The target is an AlpA family transcriptional regulator from Camelimonas.

Target sequence: MNHYEKIPQTKSERDVSAPACGAYAVRLPEAMRRTGLGRSTLYRAIAAGSLRSIKVGKCRLFRITDIEAFLEGSANG

Starting antibody Fv, numbered sequentially along each chain: VH: QVQLQQWGAGLLKPSETLSLTCAVYGGSFDDDIWSWIRQPPGKGLEWIGEIISDESANYNPSLKSRVTISVDTSKNQFSLKLSSVTAADTAVYYCARFDPLEPEDRKVNWGQGTLVTVSS VL: DVVMTQSPLSLPVTPGEPASISCRSSQSLGKNPPKSLLDWYLQKPGQSPQLLIYLASNRASGVPDRFSGSGSGTDFTLKISRVEAEDVGVYYCMQSTQLPPTFGQGTKVEIK

Co-folded model of the target and the binder:
Amino acid sequence: MNHYEKIPQTKSERDVSAPACGAYAVRLPEAMRRTGLGRSTLYRAIAAGSLRSIKVGKCRLFRITDIEAFLEGSANG
Amino acid sequence: QVQLQQWGAGLLKPSETLSLTCAVYGGSFDDDIWSWIRQPPGKGLEWIGEIISDESANYNPSLKSRVTISVDTSKNQFSLKLSSVTAADTAVYYCARFDPLEPEDRKVNWGQGTLVTVSS
Amino acid sequence: DVVMTQSPLSLPVTPGEPASISCRSSQSLGKNPPKSLLDWYLQKPGQSPQLLIYLASNRASGVPDRFSGSGSGTDFTLKISRVEAEDVGVYYCMQSTQLPPTFGQGTKVEIK
């Protein structure tokens, strides 16, 4: 009997471009998940030069190695 | 490039809610810190709070129970509400944009300021 | 909260002479590394504040070479190598290394 109606998309801007596990670089939400740190803390780390980011077009990305270096510097500091 | 224009009621009675709006031109709410800062007449600057990418808000602990900052992305605006005002809240209120994400080229933009007077 | 203390609070200057403003924080803002989120602003009469220096020592775009910033930890300095008439106003340091961001009391620079 029935076909499911198409469910309206939510207002969430994208349905999914989250980077996969094992990517060389990740977006901010994944950087937050991997570090356990909040958005404000990461923004301040970027501003202070402790966490390096790169911008490709409109996307801001964080290399996994730069996240690791940031966390190691914080532990030694 | 980025320009901020702010407005709201400039005269309040004690116990009312201060409400200000800041419109953003030449940019969007991506990646920036959107802040409210105030300056009582003849005094220095005090940070009220910030919102980052319409998702995370931080408030000055001295004001936290009375302050809300929110974003309307459809209008490219952010706003300040400060409840239960007293004469101590009389100040020029500024909206500001901080772009901290380019360490070699830091950008900061301020609105023109709005004097809010709380009468007795 | 990190208390920022500026000195002097009033600084009358003669055009062409140097000026120096001190800003001291009640807690370390980083010993470089990490860099201190320490800004200097100038508020000219009747205007909104404008950024002069960020990260303690970086000049913002369009800011003349006569302005320089230095310092780390708890002690920071803004220098103006040769004061001009357009430099009058109130200078503020601001830290945002720790929440809440806090400002110094301001230093009023005026031509004598």
């Amino acid at each position: 009997m029935n076909h499911y109606e198409k469910i309206p998309q939510t207002k969430s801007e994208r349905d999914v471009s989250a980077p996969a596990c094992g990517a060389y670089a990740v977006r901010l939400p994944e950087a937050m998940r991997r570090t356990g740190l909040g958005r404000s803390t990461l923004y301040r780390a970027i501003a202070a030069g402790s966490l390096r980011s790169i911008k490709v077009g409109k996307c801001r990305l964080f290399r996994i190695t730069d996240i690791e270096a940031f966390l190691e510097g914080s532990a030694n500091g | 490039q980025v320009q901020l224009q702010q407005w709201g009621a400039g005269l309040l009675k004690p116990s009312e809610t201060l409400s200000l709006t800041c419109a953003v031109y030449g940019g969007s709410f991506d990646d920036d810190i959107w802040s409210w800062i105030r300056q009582p007449p003849g005094k220095g600057l005090e940070w009220i709070g910030e919102i980052i990418s319409d998702e995370s808000a931080n408030y000055n602990p001295s004001l936290k129970s009375r302050v809300t900052i929110s974003v309307d992305t459809s209008k490219n605006q952010f706003s300040l509400k400060l409840s239960s005002v007293t004469a101590a809240d009389t100040a020029v209120y500024y909206c500001a944009r901080f772009d901290p994400l380019e360490p070699e080229d830091r950008k900061v933009n301020w609105g023109q300021g709005t004097l809010v007077t709380v009468s007795s | 909260d990190v208390v920022m203390t500026q000195s002097p609070l009033s600084l009358p200057v003669t055009p062409g002479e140097p000026a120096s403003i001190s800003c001291r924080s009640s807690q370390s803002l980083g010993k470089n590394p990490p860099k201190s989120l320490l800004d200097w602003y100038l508020q000219k009469p009747g205007q909104s504040p404008q950024l002069l220096i960020y990260l303690a020592s970086n000049r913002a775009s369009g800011v003349p070479d006569r302005f320089s910033g230095s310092g780390s930890g708890t002690d920071f300095t803004l220098k103006i190598s040769r004061v001009e008439a357009e430099d009058v106003g109130v200078y503020y340091c601001m830290q945002s290394t720790q929440l809440p961001p806090t400002f110094g009391q301001g230093t009023k620079v005026e031509i004598k």

None of these binders has been made or assayed; all structures and binding effects are computed predictions.

Were the binder to take on VH S28→E + VH L101→D + VL K35→L + VL L55→F, the predicted result would be a large loss of binding. VH L101, in CDR-H3, lies against target Y43, I46 and R60 and hydrogen-bonds to R60 through its backbone. VL K35 rests on target A48, while the other edited positions contribute little. The mutant cannot be placed reliably, so its contacts are unknown, but a carboxylate beside target I46 is a plausible liability.

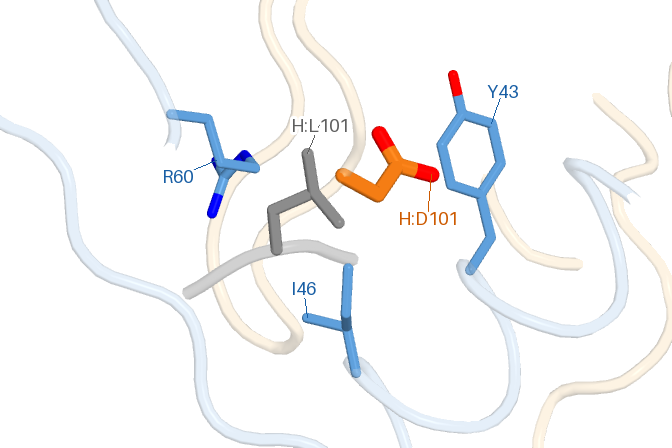
VH L101→D near target Y43, I46 and R60, with the old side chain gray, the new one orange and target residues blue. These views use one predicted model apiece and draw its polar contacts as dashes; the text follows the consensus of the predictions, so the two can differ.

The VH E55→S + VL L37→F + VL S96→G + VL L99→N mutant looks like a long step backward in predicted binding. In the parent sequence, VH E55 forms a salt bridge with target R39, and all three VL residues meet target R44, with VL L37 also covering A47 and A48. No dependable complex emerges. Removing a charge partner while remodelling the surroundings of target R44 may be too disruptive.

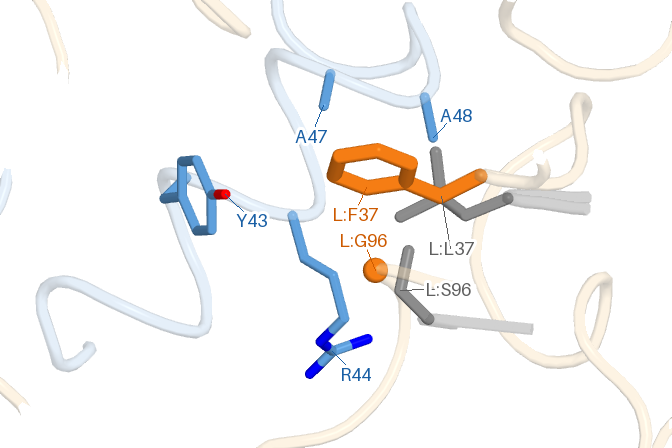
VL L37→F + VL S96→G with target Y43, R44, A47 and A48.

The VL K31→Y form is expected to grip the target about as tightly as the parent sequence. Neither lysine nor tyrosine makes a persistent contact from this CDR-L1 position, which probably explains the indifference. The edit is not kept.

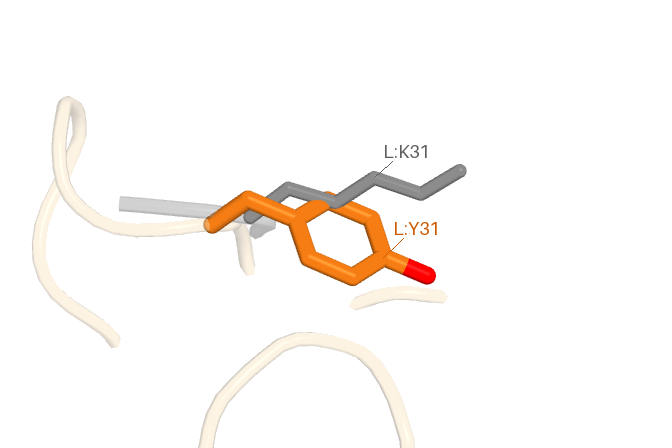
VL K31→Y, with no target residue near enough to draw.

In brief, the prediction for VH L101→E + VL P34→V + VL L55→F + VL T97→N is much worse. The VL positions have marginal contact at most, leaving VH L101 as the main suspect. Glutamate could in principle pair with target R60, but would replace the nonpolar surface offered to Y43 and I46. The binding mode is unresolved, so this remains an inference.

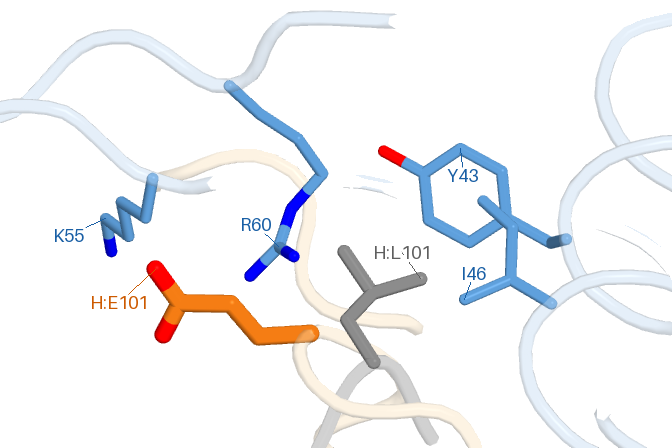
VH L101→E, overlaid on the parent pose, with target Y43, I46, K55 and R60.

Computed affinity following VH N58→F + VH P100→R + VH L101→S + VH E102→A turns out far lower. The edits remove the side chain that hydrogen-bonds to target S40 and rewrite the CDR-H3 tip, where VH P100 meets target A47 and VH E102 pairs with R60. They also add positive charge near an arginine-rich surface. Without a trustworthy model, these possible costs cannot be separated.

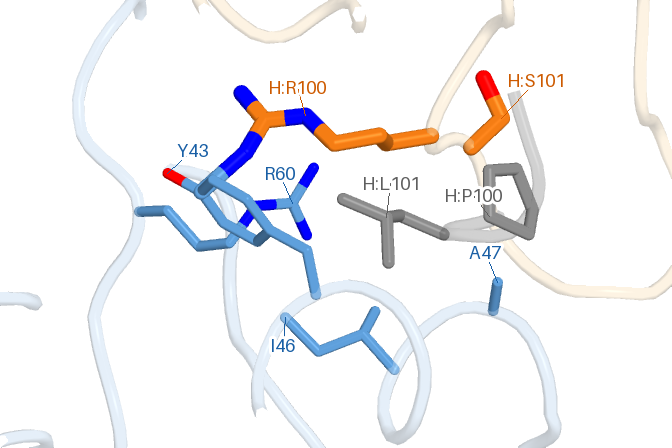
VH L101→S + VH P100→R with target Y43, I46, A47 and R60.

In terms of predicted binding, VH E50→W + VH L101→Q + VL S96→Q + VL L99→S is a major retreat from the parent sequence. Target R44 is normally held by a salt bridge from VH E50, a backbone hydrogen bond from VL S96 and nonpolar contact from VL L99. All are altered, VH 101 becomes polar as well, and no convincing arrangement is found.

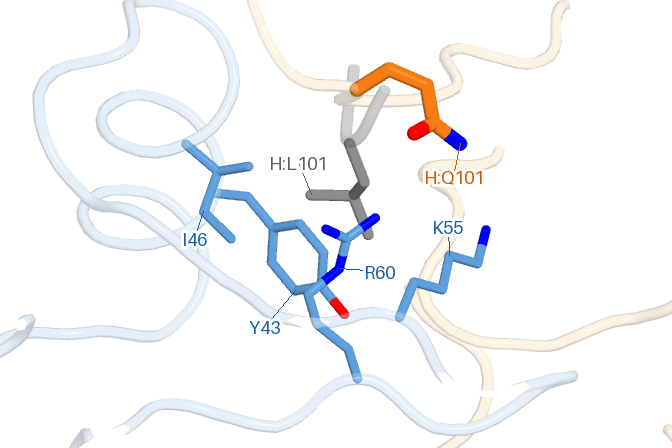
VH L101→Q with target Y43, I46, K55 and R60.

Were VH D31→S + VL L55→I + VL T97→I + VL L99→S introduced, binding would be expected to fall sharply. VH D31, in CDR-H1, hydrogen-bonds to target Y43 and pairs with R60. Serine cannot supply that charge, nor match VL L99 against target R44. The other edits affect only glancing contacts. The mutant's placement is uncertain even though CDR-H3 is untouched.

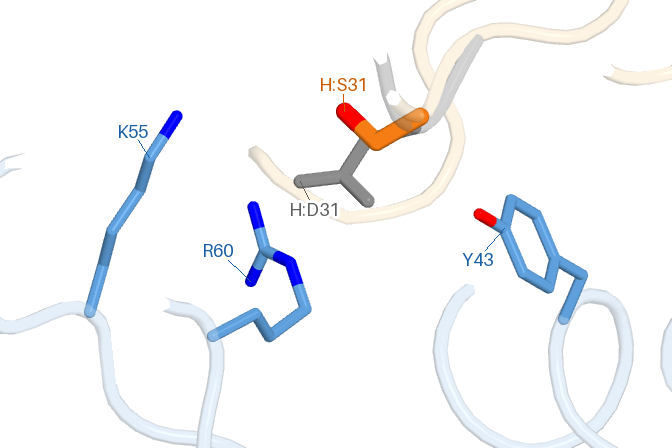
VH D31→S, overlaid on the parent pose, with target Y43, K55 and R60.

The VH I52→Q mutant looks like a step backward in modelled binding. This CDR-H2 isoleucine sits against R39, S40 and Y43 on a target helix, and glutamine alone is enough to make the complex doubtful. A flexible, polar side chain presumably covers the tyrosine ring and the arginine's aliphatic stem less well.

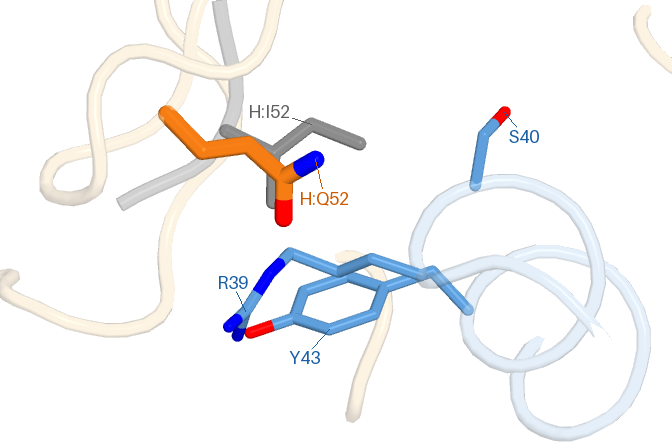
VH I52→Q, overlaid on the parent pose, with target R39, S40 and Y43.

The VH S56→W + VH L101→Y + VL L55→I + VL L99→Q form is predicted to hold the target far less tightly, and settles on no clear orientation. Tryptophan adds considerable bulk where VH S56 meets target R39, tyrosine brings a hydroxyl toward the patch around I46, and glutamine replaces a leucine against R44. Any of these could be responsible.

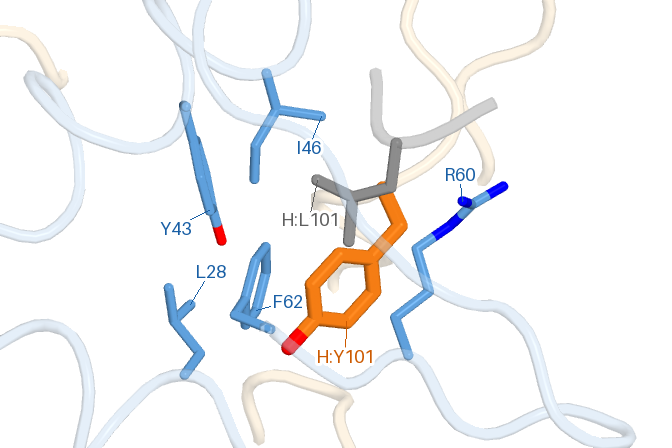
VH L101→Y with target L28, Y43, I46, R60 and F62.

Put briefly, VH L101→I + VH E102→I + VL K35→R + VL S96→R is computed to be much worse. VH 101 stays nonpolar but changes its branching, the acid facing target R60 disappears, and an arginine arrives beside target R44. Unfavorable charge is a reasonable explanation, although no reliable structure is available to check it.

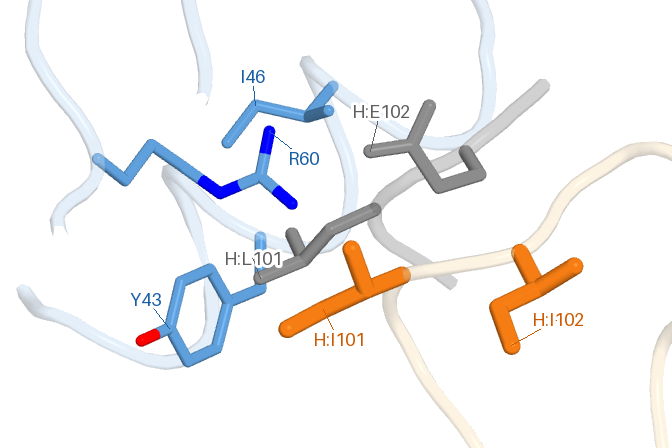
VH L101→I + VH E102→I with target Y43, I46 and R60.

Predicted affinity following VH L101→F + VH D105→E + VL G30→A + VL P33→N turns out higher. VH F101 keeps the leucine's contacts with target Y43, I46 and R60, though not its backbone hydrogen bond. VL N33 reaches target A48 and hydrogen-bonds to S50, where proline had no lasting contact. VH 105 and VL 30 stay clear of the target. Elsewhere, VH P103 gains target G49 and VL L55 settles against A48, while VH I52 loses S40. The nonpolar ring and the new polar contact are both plausible contributors, but neither is isolated. This mutant becomes the parent sequence.

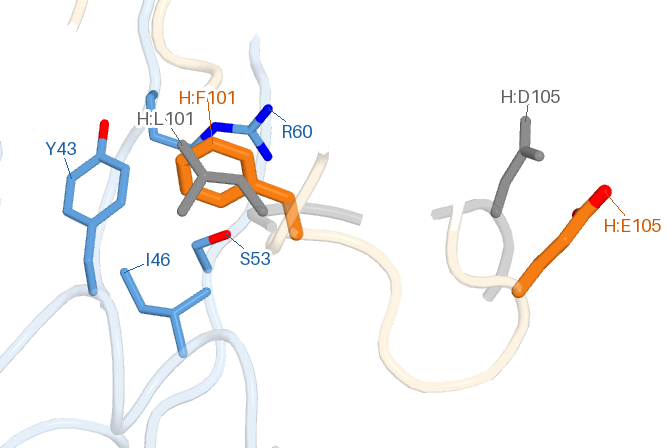
VH L101→F + VH D105→E with target Y43, I46, S53 and R60.

For expected binding, VH S56→N + VL P34→R + VL K35→V + VL L99→Y is a large step down from the new parent sequence. The first three positions only graze target R39, S50 and A48, respectively. The firmest contact altered is VL L99 against target R44, where tyrosine may fit poorly, but the mutant's geometry is undetermined.

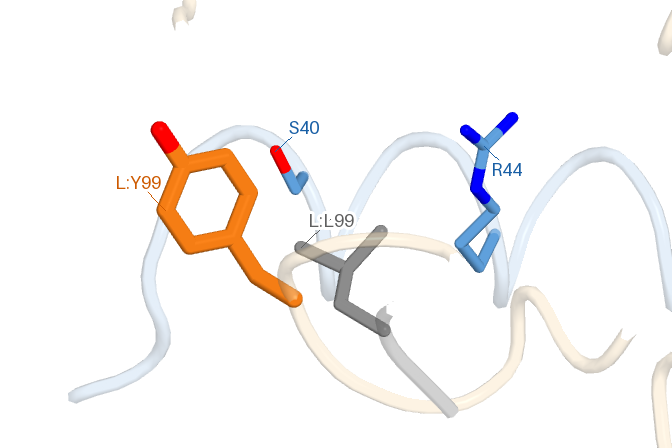
VL L99→Y with target S40 and R44.

Were the binder to acquire VH D31→Y + VH I52→L + VH E55→S + VH R106→I, the computed result would be a severe loss of binding. The acids paired with target R60 and R39 are removed, as is the arginine that hydrogen-bonds to the target A47 backbone. No credible complex results, and these polar losses obscure any effect of leucine at VH 52.

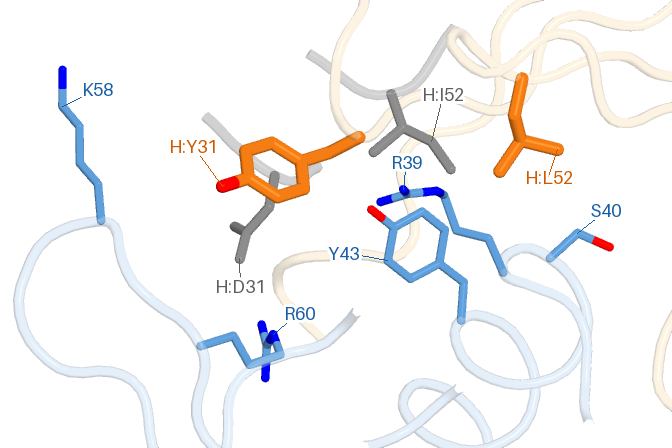
VH D31→Y + VH I52→L with target R39, S40, Y43, K58 and R60.

The VL L37→F + VL S96→K + VL L99→N + VL P101→F mutant looks like a substantial setback in predicted binding. Every edited residue borders target R44, VL P101 only slightly. Added rings may crowd that site and lysine may repel the arginine, although the modelling gives no firm placement.

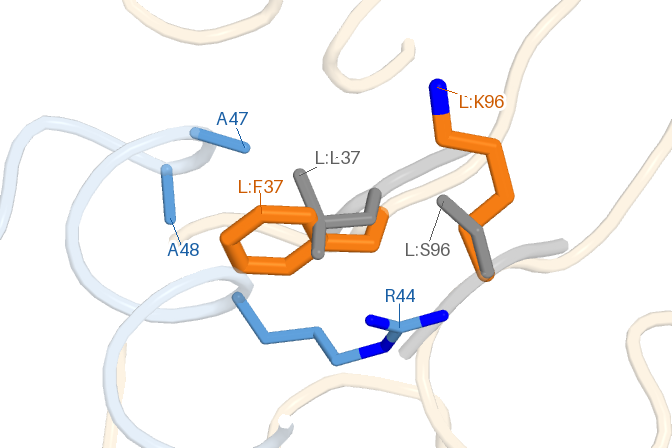
VL L37→F + VL S96→K, overlaid on the parent pose, with target R44, A47 and A48.

The VH I52→L + VH N58→S + VL P34→F + VL L37→F form is expected to grip the target much more loosely, with no well-defined binding mode. It reshapes the contact with target R39 and Y43, shortens the hydrogen-bond partner of S40 and enlarges a residue that brushes S50. VL L37→F has now appeared in three unfavorable mutants, suggesting limited room against target A47 and A48, but always alongside other edits.

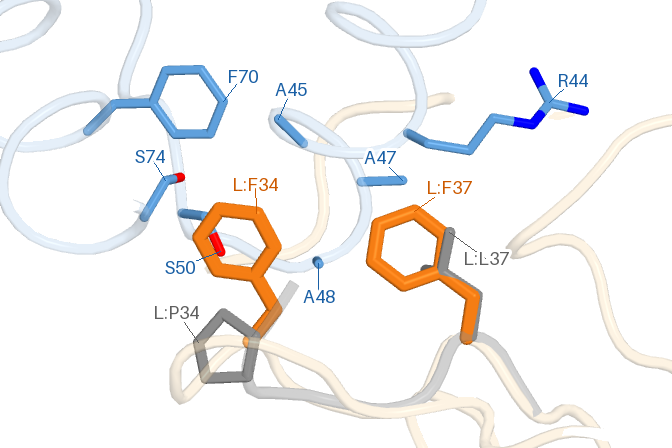
VL L37→F + VL P34→F, overlaid on the parent pose, with target R44, A45, A47, A48 and S50.

In a word, the prediction for VH N58→D is neutral. This CDR-H2 position trades its hydrogen bond to target S40 for a salt bridge with R39, and VL L55 loses its contact with A48. The gains and losses seem to cancel, and the edit is not retained.

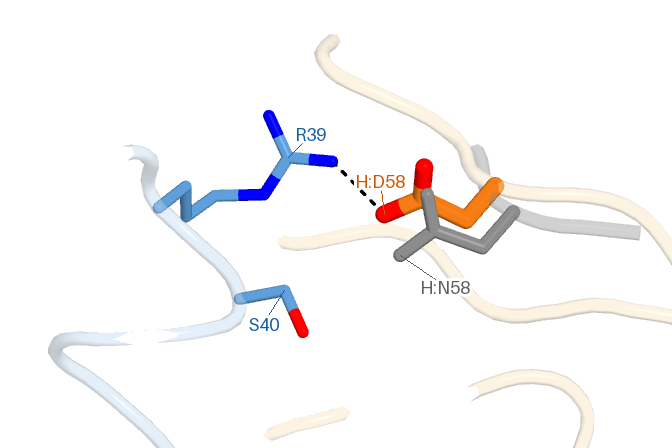
VH N58→D with target R39 and S40.

Modelled affinity following VH I52→Y + VL K31→Y + VL N32→S + VL P34→G turns out higher. VH Y52 covers target R39 and Y43 as isoleucine did, and nearby VH D54 gains a salt bridge with R39. VL Y31 now lies against target R44, A45, A48 and S50, VL S32 meets G73, and VL G34 makes no stable contact. VH P100 exchanges packing on target A47 for a backbone hydrogen bond, while the VH D31 salt bridge to R60 and the VL N33 hydrogen bond to S50 are lost. Since VL K31→Y alone was neutral earlier, the intervening edits, including removal of both CDR-L1 prolines, may let the ring reach the target. All four edits are carried forward.

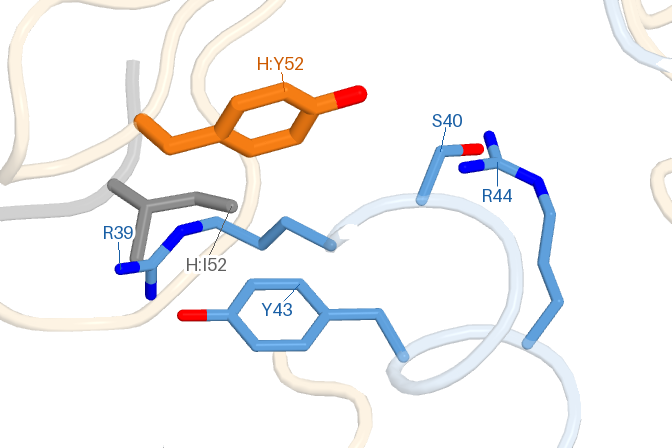
VH I52→Y with target R39, S40, Y43 and R44.

In terms of predicted binding, VH D32→N is an improvement over the parent sequence. Both aspartate and asparagine only skim target Y43, so direct contacts do not explain the gain. VH F101 extends to target S53 and F62, while VH D31 loses a backbone hydrogen bond to Y43. Removing the charge may act indirectly by letting the loops reseat. The edit is kept.

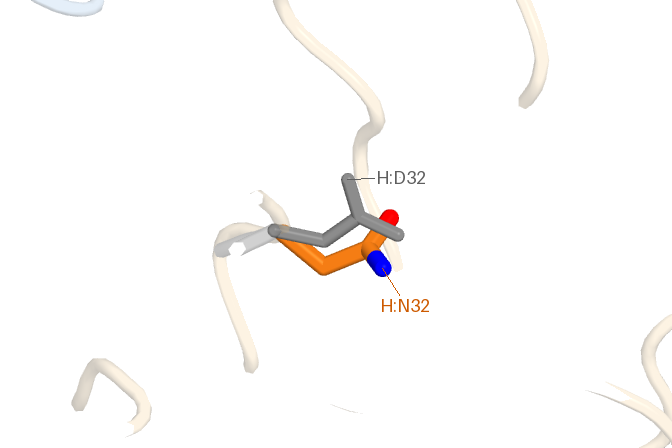
VH D32→N, with no target residue near enough to draw.

This mutant is the best overall, with a confidently modelled interface and far better predicted binding than the starting design.

Final sequence: VH: QVQLQQWGAGLLKPSETLSLTCAVYGGSFDDNIWSWIRQPPGKGLEWIGEIYSDESANYNPSLKSRVTISVDTSKNQFSLKLSSVTAADTAVYYCARFDPFEPEERKVNWGQGTLVTVSS VL: DVVMTQSPLSLPVTPGEPASISCRSSQSLAYSNGKSLLDWYLQKPGQSPQLLIYLASNRASGVPDRFSGSGSGTDFTLKISRVEAEDVGVYYCMQSTQLPPTFGQGTKVEIK

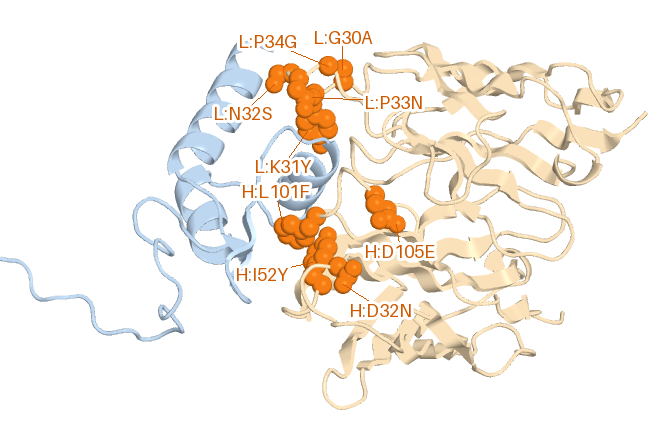
The final complex, with the target pale blue, the binder pale orange and side chains that differ from the start as orange spheres.

The predictions favor a binder that covers the target helix from R39 to A48 and offers acids to the target's arginines: VH D54 for R39, VH E50 for R44 and VH D31 for R60. They favor nonpolar or aromatic surface around target Y43, supplied by VH I33, VH Y52 and VH F101, the last also reaching target I46 and F62. VL L37 and VL L99 flank target R44, which also hydrogen-bonds to the VL S96 backbone. At the helix end, VL Y31 covers target A45, A48 and S50, while VH P100, VH R106 and VL N33 hydrogen-bond to the target backbone from A47 to G49. Neutral asparagine is preferred to aspartate at VH 32.

The clearest edit to avoid is glutamine at VH 52. On weaker evidence, from combined edits only, the predictions also disfavor polar or charged residues at VH 101, phenylalanine at VL 37, replacing VL L99, placing positive charge beside target R44, and stripping away the acids that face the target's arginines.